Designing a nanobody against an Xcc1710-like domain

The target is an Xcc1710-like domain-containing protein from unclassified Gammaproteobacteria, and the sequence here may be just one domain of it.

Target sequence: MELVKEKTDVNIINAWENRRILVNEKWYTSNFIISKEKIIPNWSCATIEEICIENLSLMADQNPEIILIGTGKDQILINPEIARFFNQKKIGIEIMNTPSACRTYNLLAHELRKVVAGIII

Starting nanobody: EVQLQESGGGLVQAGGSLRLSCAASGRTSSIKIMGWFRQAPGKEREFVAEILLSRGITYYADSVKGRFTISRDNAKNTVYLQMNSLKPEDTAVYYCAAIVLGRGFQRYWGQGTQVTVSS

Predicted complex (target, then binder):
């Protein structure tokens, strides 16, 4: 994999493996939140079952167009009430497995300044 | 609303090549990402390739890297999947997918095209 860094210091996920994810030449082994401007390590949402409006507040407070949640290997549906709550605030929320979240985050980050992802390793 | 139409599937011998096309119609200006997924009998649908339409940034599944290339023609609202060095394990129904960002995140699927690779 060729590593090419942008001069704008935009956070991009460079690789994803079973128990670790590479961002900006650092390997993360715990859950984290990522946006183009910052990375918040040790995200308090330890499992998909802990996803709720409160756990998402740090991501939602950035007023993103979309919140992505990577859930590990499994696809899990989010509670429809949570999805409706964020849709009314014009925030999309999508749940997908972690490899899909990593690649989707990267693609949207190149286009949108307003994407935030919570990654469960 | 977005409609996706795949074409280019068929029967090919191992080592051969096929080129799939996916034409998008409808509200195509909201499409940000297009890509390909595939589903073999008895298996779950799996990611193959995706492309960001605006900048051409691509991702590939490990199983197809170096053999498959996704490309786009934005003027025709079409993406292509060039599949080279085909193997019997590439046999599957290939689905085009599109991600739209509008009043939310929406994923659209085509109806699929069969690719069969014989040994």
């Amino acid at each position: 994999m060729e590593l090419v860094k942008e001069k704008t210091d935009v956070n991009i996920i460079n690789a994803w493996e079973n128990r670790r994810i590479l961002v900006n030449e650092k390997w993360y082994t715990s859950n984290f939140i990522i946006s183009k401007e910052k990375i918040i390590p040790n995200w308090s949402c330890a499992t998909i079952e802990e996803i709720c409006i409160e756990n998402l507040s740090l991501m939602a407070d950035q007023n993103p167009e979309i919140i992505l949640i990577g859930t590990g290997k499994d696809q899990i549906l989010i509670n429809p009430e949570i999805a409706r709550f964020f849709n009314q605030k014009k925030i999309g929320i999508e749940i997908m497995n972690t490899p899909s979240a990593c690649r989707t985050y990267n693609l949207l980050a190149h286009e949108l300044r307003k994407v935030v992802a919570g990654i469960i390793i | 609303e977005v409609q996706l139409q795949e074409s280019g599937g068929g029967l090919v011998q191992a080592g051969g090549s096929l080129r799939l096309s996916c034409a998008a119609s409808g509200r195509t200006s909201s499409i940000k990402i297009m890509g390909w997924f595939r589903q073999a009998p008895g298996k779950e649908r799996e990611f193959v390739a995706e492309i960001l339409l605006s900048r051409g940034i691509t991702y590939y599944a490990d199983s197809v890297k170096g053999r498959f290339t996704i490309s786009r023609d934005n003027a025709k609202n079409t993406v292509y999947l060039q599949m080279n060095s085909l193997k019997p394990e590439d046999t599957a129904v290939y689905y085009c997918a599109a991600i739209v960002l509008g009043r939310g995140f929406q994923r659209y699927w085509g109806q699929g095209t069969q690719v069969t690779v014989s040994s």

The site centres on a helical stretch of the target from Arg103 to Glu111, where Leu107 and Leu108 lie among polar and charged neighbours. Nearby strands contribute residues including Trp16, Ile66, Leu68, Glu94 and Met96. Numbering runs sequentially along each chain and follows no antibody scheme. All structures and mutation effects come from computational prediction, and none is measured. Each candidate is made from, and compared with, the best design so far, called the parent.

1. What happens when Ser54 in the nanobody's CDR2 loop changes to Tyr? Result: Predicted affinity decreases sharply. Ser54 makes a hydrogen bond to target Glu111, whereas the tyrosine only grazes that residue. Both side chains carry a hydroxyl, but the ring probably holds it too far out to serve the same purpose.

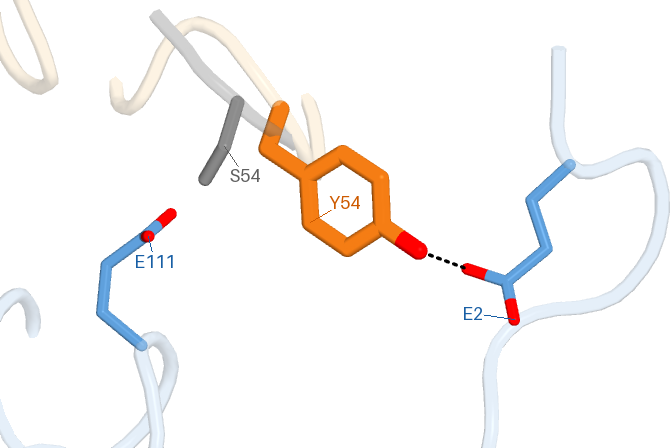
Ser54 to Tyr, with the old side chain in gray, the new one in orange, and target Glu2 and Glu111 in blue. These views use one predicted model apiece and draw its polar contacts as dashes; the text follows the consensus of the predictions, so the two can differ.

2. How does Glu50 to Ala, also in CDR2, fare? Result: The candidate is a much poorer predicted binder. Glu50 has only marginal contact with target Arg103 and Leu107, yet with alanine the nanobody cannot be placed reliably. Such light contact does not explain the loss, although a negative charge near the arginine may matter.

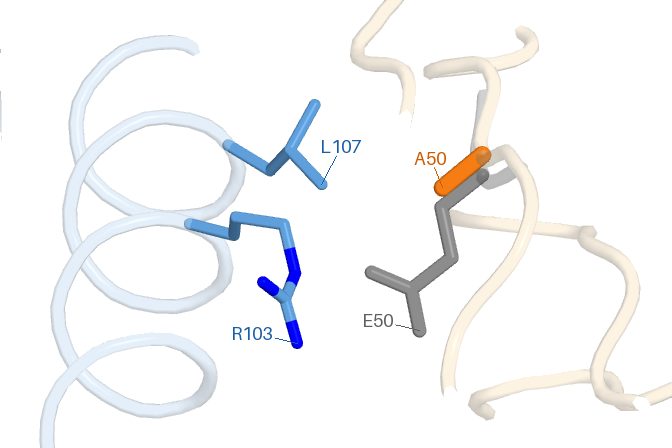
Glu50 to Ala, shown with target Arg103 and Leu107.

3. What comes of pairing Leu52 to Tyr in CDR2 with Phe105 to Leu in CDR3? Result: The pair is predicted to destabilize the complex greatly. In the parent, Leu52 rests against target Glu111, and Phe105 lies on target Ile66, Glu94 and Thr104. The candidate has no dependable binding pose, and either mutation could be responsible.

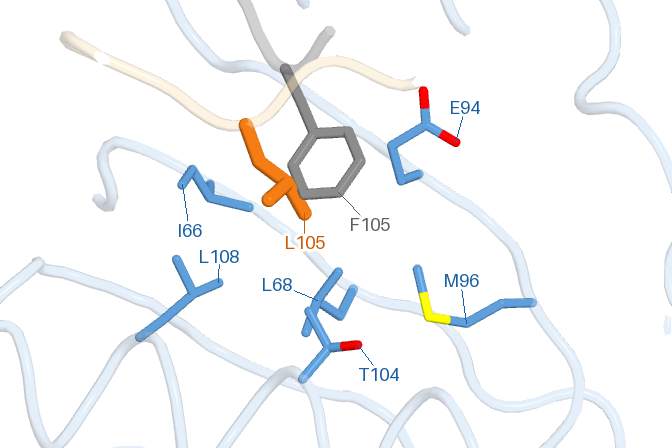
Phe105 to Leu, with target residues including Ile66, Glu94 and Thr104.

4. What if the CDR2 neighbours change together, Ser54 to Glu and Arg55 to Leu? Result: The modelled interaction gets far weaker. The original residues form hydrogen bonds to target Glu111 and the backbone of target His110, respectively, and no clear pose emerges without them. The new glutamate may repel Glu111, and a leucine side chain cannot donate a hydrogen bond, but these effects are not separated.

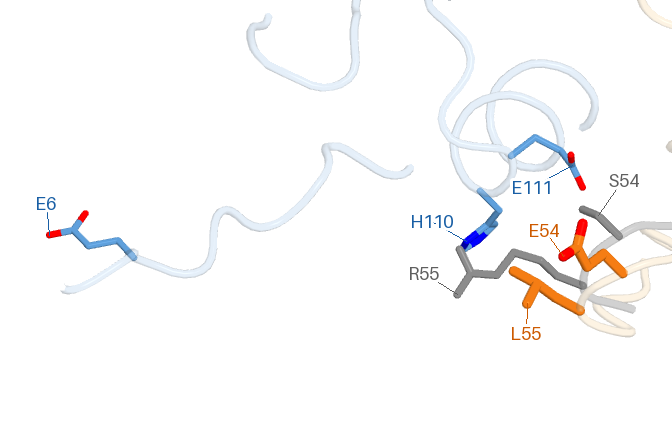
Ser54 to Glu and Arg55 to Leu, with target Glu6, His110 and Glu111.

5. What does Leu52 to Tyr do alone? Result: The nanobody is predicted to bind much more weakly. Leucine fits against target Glu111, while tyrosine leaves the pose uncertain, possibly because its ring crowds the helix. This mutation is enough to produce a loss like that of candidate 3, so the effect of Phe105 to Leu remains unknown.

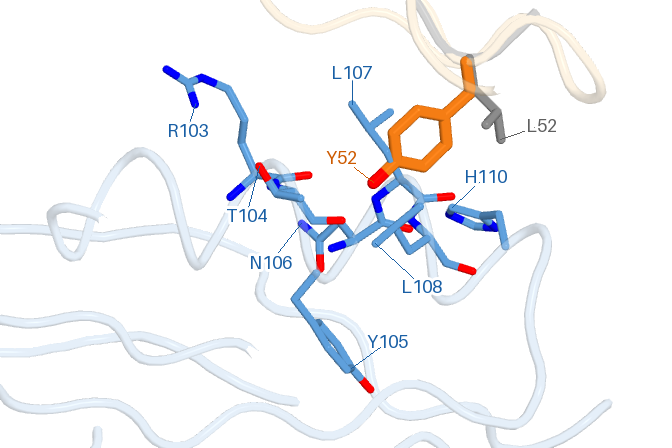
Leu52 to Tyr, laid onto the parent's pose, with target residues including Leu107, Leu108 and His110.

6. How does Leu52 to Thr compare with the parent? Result: Predicted affinity decreases. Threonine keeps the contact with target Glu111, adds a hydrogen bond to it and touches target Leu107, but binder Ile57 loses its own contact with Leu107. The added bond may not repay the disturbed hydrophobic packing.

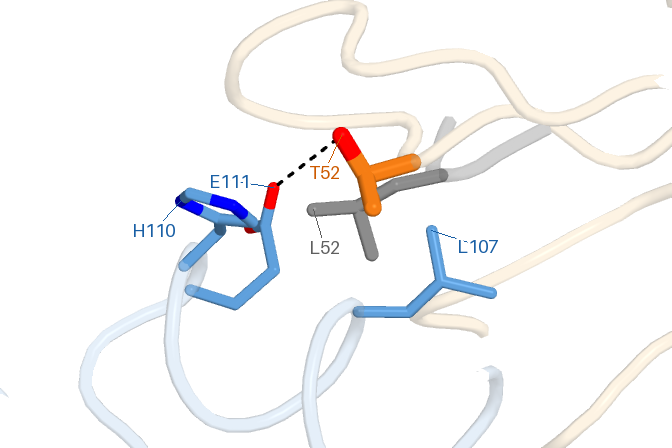
Leu52 to Thr, with target Leu107, His110 and Glu111.

7. What follows from Glu50 to Ser? Result: The modelled interaction gets weaker. Serine still brushes target Leu107 but no longer reaches target Arg103, while binder Leu52 picks up target His110. Both serine and alanine remove the negative charge, which supports the idea that attraction to the arginine is useful.

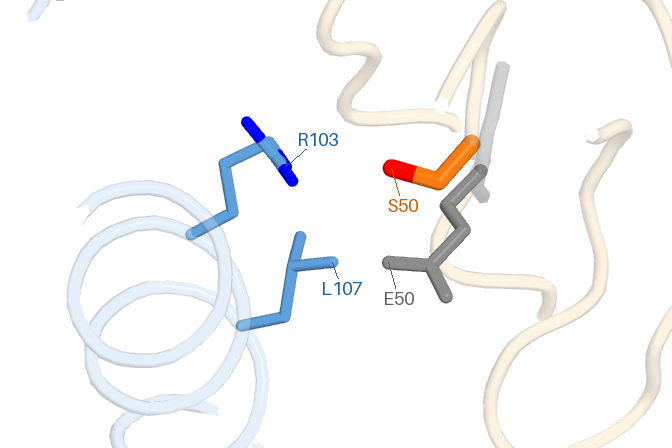
Glu50 to Ser, with target Arg103 and Leu107.

8. What is the effect of Phe105 to Tyr together with Gln106 to Glu in CDR3? Result: The candidate is a better predicted binder and becomes the parent, carrying both mutations forward. Like phenylalanine, the tyrosine lies on target Ile66, Glu94 and Thr104. Binder position 106 has no lasting target contact before or after, and binder Leu52 loses its contact with target Glu111. The contacts do not explain the gain, and neither mutation can be credited alone.

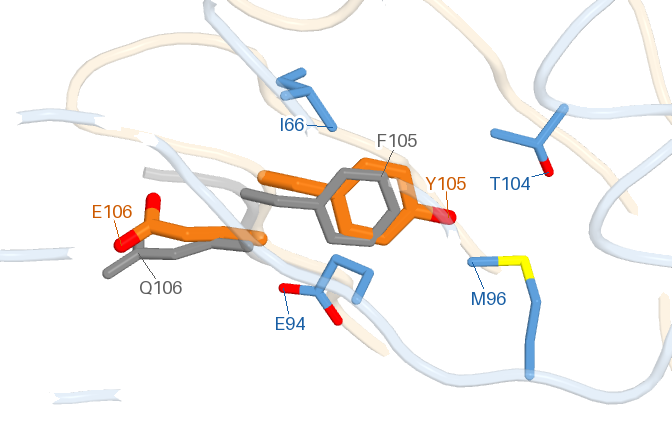
Phe105 to Tyr and Gln106 to Glu, with target Ile66, Glu94, Met96 and Thr104.

9. How does this parent respond to Arg55 to Tyr in CDR2? Result: Predicted affinity decreases steeply. Either side chain lies against target His110. Elsewhere, binder Leu52 gains target His110 and Glu111, while binder Leu101 loses target Arg113. Simply touching the histidine appears insufficient, and arginine's charge or flexible hydrogen bonding may be what counts.

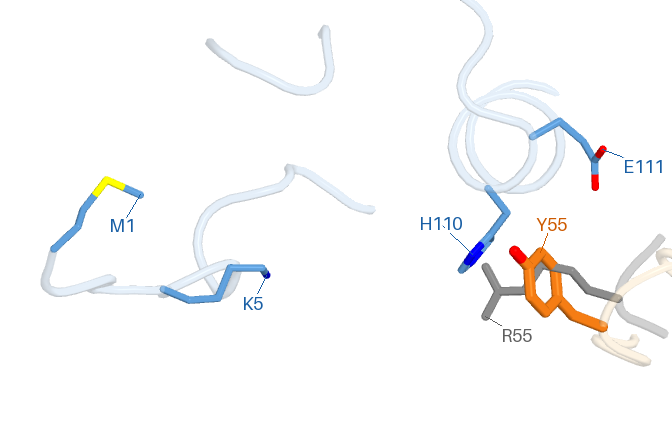
Arg55 to Tyr, with target Met1, Lys5, His110 and Glu111.

10. What about Arg55 to Thr? Result: This candidate is predicted to bind far more weakly. The contact with target His110 disappears, and threonine finds no regular partner in its place. It is probably too short to span the gap that arginine crosses.

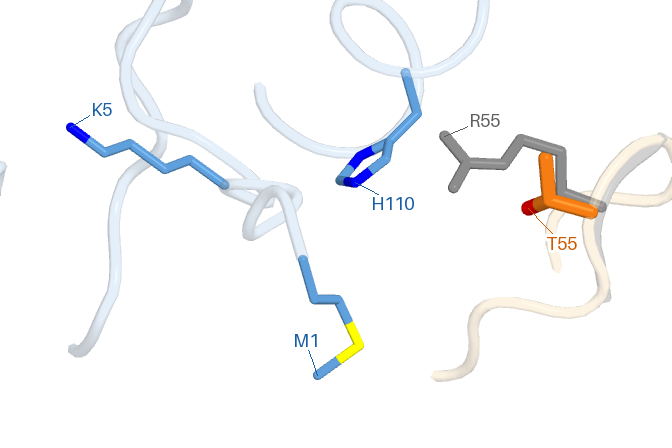
Arg55 to Thr, with target Met1, Lys5 and His110.

11. What happens with Tyr59 to Trp, further along CDR2? Result: The mutation is predicted to destabilize the complex severely. Tyr59 nestles among target Trp16, Arg103, Asn106 and Leu107 and makes a hydrogen bond to Asn106. Tryptophan yields no trustworthy pose. It is bulkier and lacks the hydroxyl, suggesting that this spot needs more than an aromatic ring.

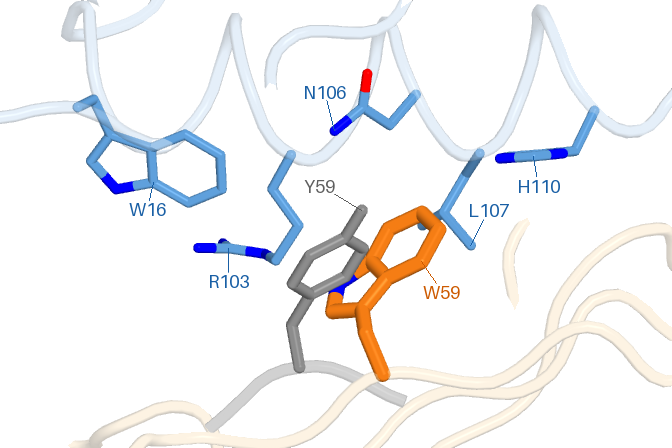
Tyr59 to Trp, with target residues including Trp16, Arg103, Asn106 and Leu107.

12. How do binder Tyr59 to Gly and Tyr105 to Met fare together? Result: They make a far poorer predicted binder. One lost ring sat by target Trp16 and Asn106, the other on target Ile66, Glu94 and Thor104, and the candidate has no settled pose. Two separate patches probably lose support, though the share of each is unknown.

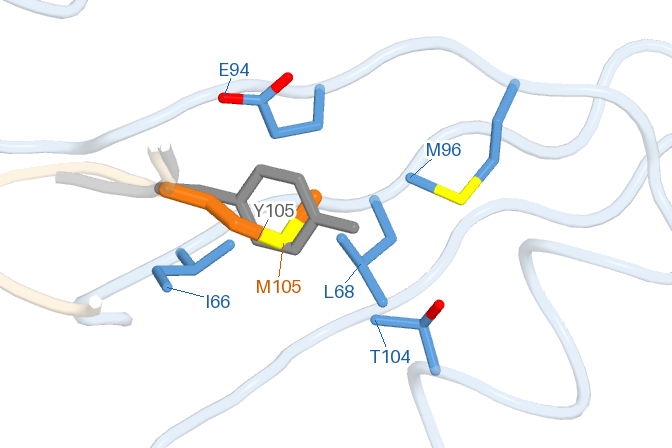
Binder Tyr105 to Met, with target residues including Ile66, Glu94 and Thr104.

13. What comes of Arg55 to Ser with Tyr59 to Thr? Result: The modelled interaction gets much weaker. The parent's side chains cover target His110 and the patch around target Asn106, whereas the candidate cannot be positioned with confidence. Both replacements offer hydroxyls, but they probably lack the necessary reach and surface.

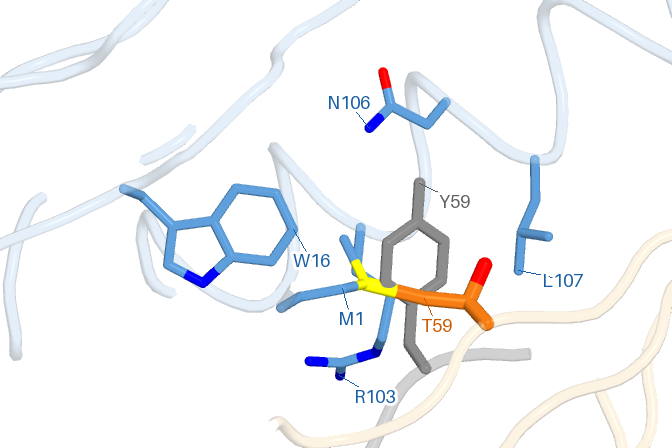
Tyr59 to Thr, with target residues including Trp16, Arg103 and Asn106.

14. Turning to CDR1, what does Ile33 to Arg do? Result: Predicted affinity decreases greatly. Ile33 makes a hydrophobic contact with target Leu107, and arginine leaves the binding arrangement unresolved. A long, charged side chain is likely to be costly to bury against leucine.

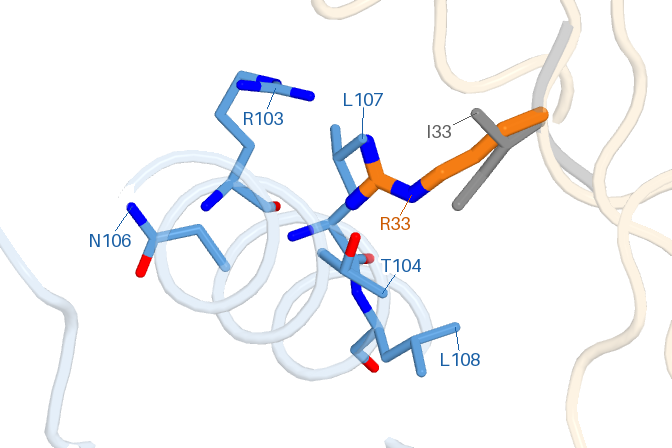
Ile33 to Arg, laid onto the parent's pose, with target residues including Leu107 and Leu108.

15. What if Lys32 to Glu in CDR1 accompanies Leu101 to Gln in CDR3? Result: The nanobody is predicted to bind much more weakly. In the parent, Lys32 sits near the like charge of target Arg113, and Leu101 leans on that same arginine. Reversing the lysine's charge could in principle relieve repulsion, but no reliable pose emerges, and the loss cannot be assigned to either mutation.

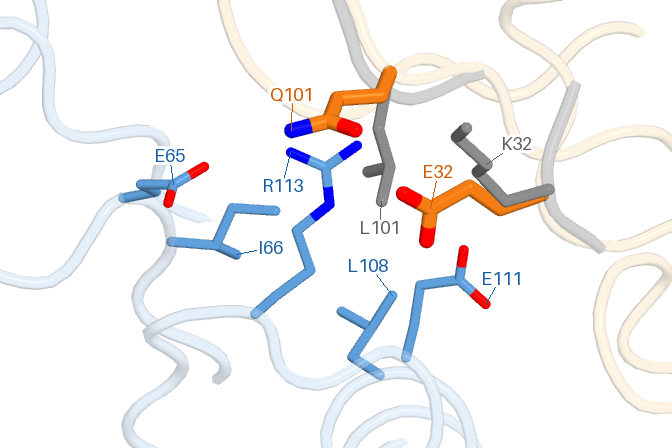
Lys32 to Glu and Leu101 to Gln, laid onto the parent's pose, with target residues including Ile66, Leu108 and Arg113.

16. How does Tyr59 to Asn affect the design? Result: It is a poorer predicted binder. Asparagine keeps contact with target Arg103 but gives up Trp16, Leu107 and Asn106, including the hydrogen bond. The nanobody shifts, bringing its Glu50 against target Leu107 and its Leu52 against target Glu111. The binder's own Arg103 also approaches target Lys90, and repulsion between them may add to the cost of the missing ring.

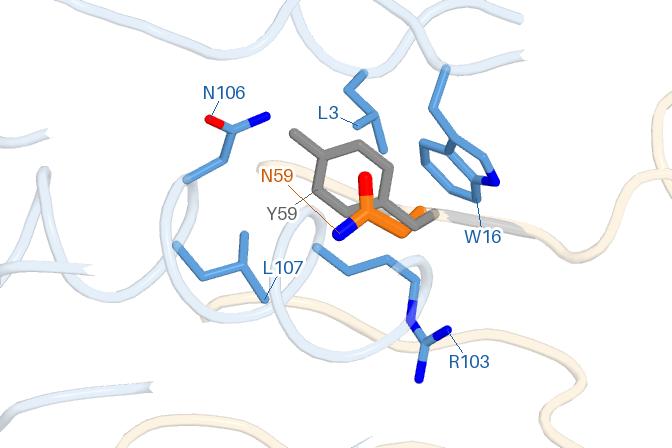
Tyr59 to Asn, with target residues including Trp16, Arg103 and Asn106.

17. What is the effect of Arg55 to Glu plus Tyr59 to Ser? Result: The combination is predicted to destabilize the complex greatly. The original residues engage target His110 and the patch around target Trp16, while the replacements give no well-defined pose. This agrees with the single mutations at both positions, although it does not isolate the charge reversal.

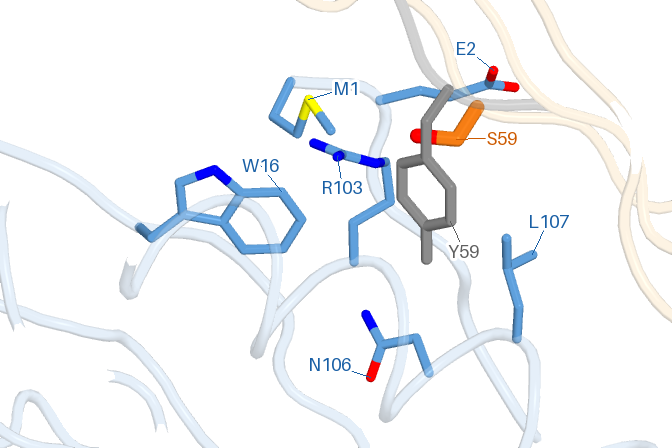
Tyr59 to Ser, with target residues including Trp16, Asn106 and Leu107.

18. What follows from Ile57 to Tyr in CDR2? Result: The modelled interaction gets far weaker. Isoleucine spans target Leu107 and His110, but tyrosine retains only His110. Binder Ile33 gains target Leu108 and binder Leu52 gains target Glu111, without making up the difference. The compact, branched isoleucine seems better shaped for the surface by Leu107.

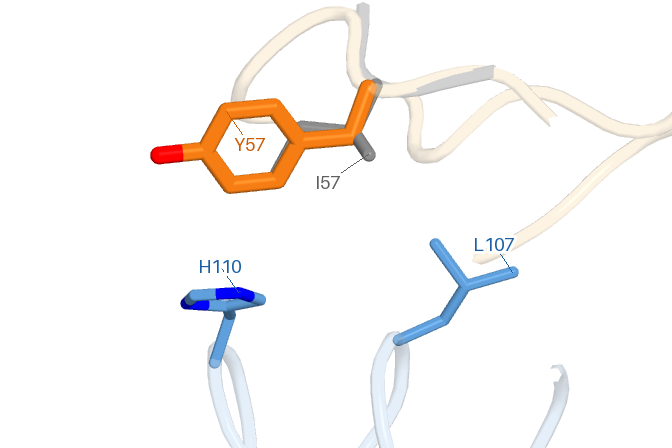
Ile57 to Tyr, with target Leu107 and His110.

19. What does Leu101 to Thr do in CDR3? Result: Predicted affinity increases, and the mutation is kept. Where leucine leans on target Arg113, threonine settles against target Ile66 and Leu108. Binder Ile33 also gains target Leu108, and binder Leu52 gains target Leu107 and His110. The shorter side chain may let all three loops sit more snugly on the target.

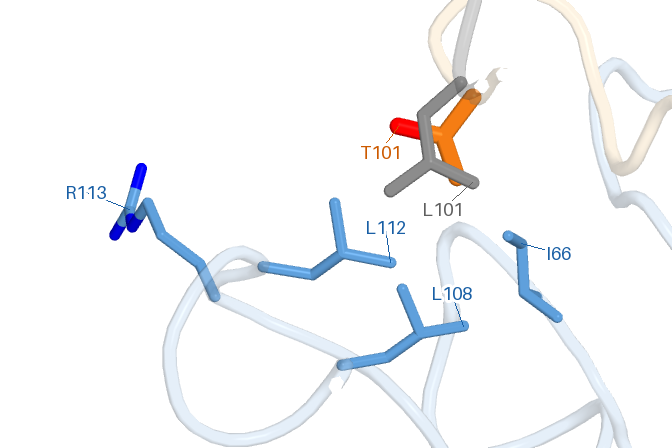
Leu101 to Thr, with target Ile66, Leu108, Leu112 and Arg113.

Candidate 19 is the best design overall, combining Leu101 to Thr, Phe105 to Tyr and Gln106 to Glu. It is predicted to bind more tightly than the starting nanobody, and its interface is modelled with moderate confidence.

Final nanobody: EVQLQESGGGLVQAGGSLRLSCAASGRTSSIKIMGWFRQAPGKEREFVAEILLSRGITYYADSVKGRFTISRDNAKNTVYLQMNSLKPEDTAVYYCAAIVTGRGYERYWGQGTQVTVSS

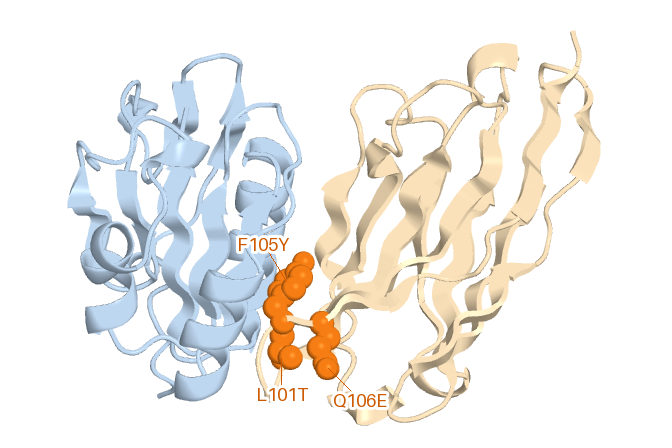
The final complex, with the target in pale blue, the binder in pale orange and the side chains that differ from the start as orange spheres.

For this target, the predictions favor a binder that surrounds the helix leucines with compact side chains. Binder Ile33, Leu52 and Ile57 cover target Leu107, while Ile33 and Thr101 meet target Leu108. Aromatic rings complete the packing. Binder Tyr59 fits beside target Trp16 and makes a hydrogen bond to Asn106, framework Phe47 lies against target Arg103, and binder Tyr105 spreads across target Ile66, Leu68, Glu94, Met96, Thr104 and Leu108. The advantage of Tyr105 is seen only in combination with binder Glu106.

The favored polar partners are an acid at binder position 50, which forms a salt bridge with target Arg103 in the final model, a small serine at 54 for the hydrogen bond to target Glu111, and a long arginine at 55 to reach target His110. The predictions argue against tyrosine at binder positions 52, 54 or 57, threonine at 52, arginine at 33, removing the charge at 50, and every tested replacement of Arg55 or Tyr59. They favor keeping CDR2 as it is and adjusting the fit through CDR3.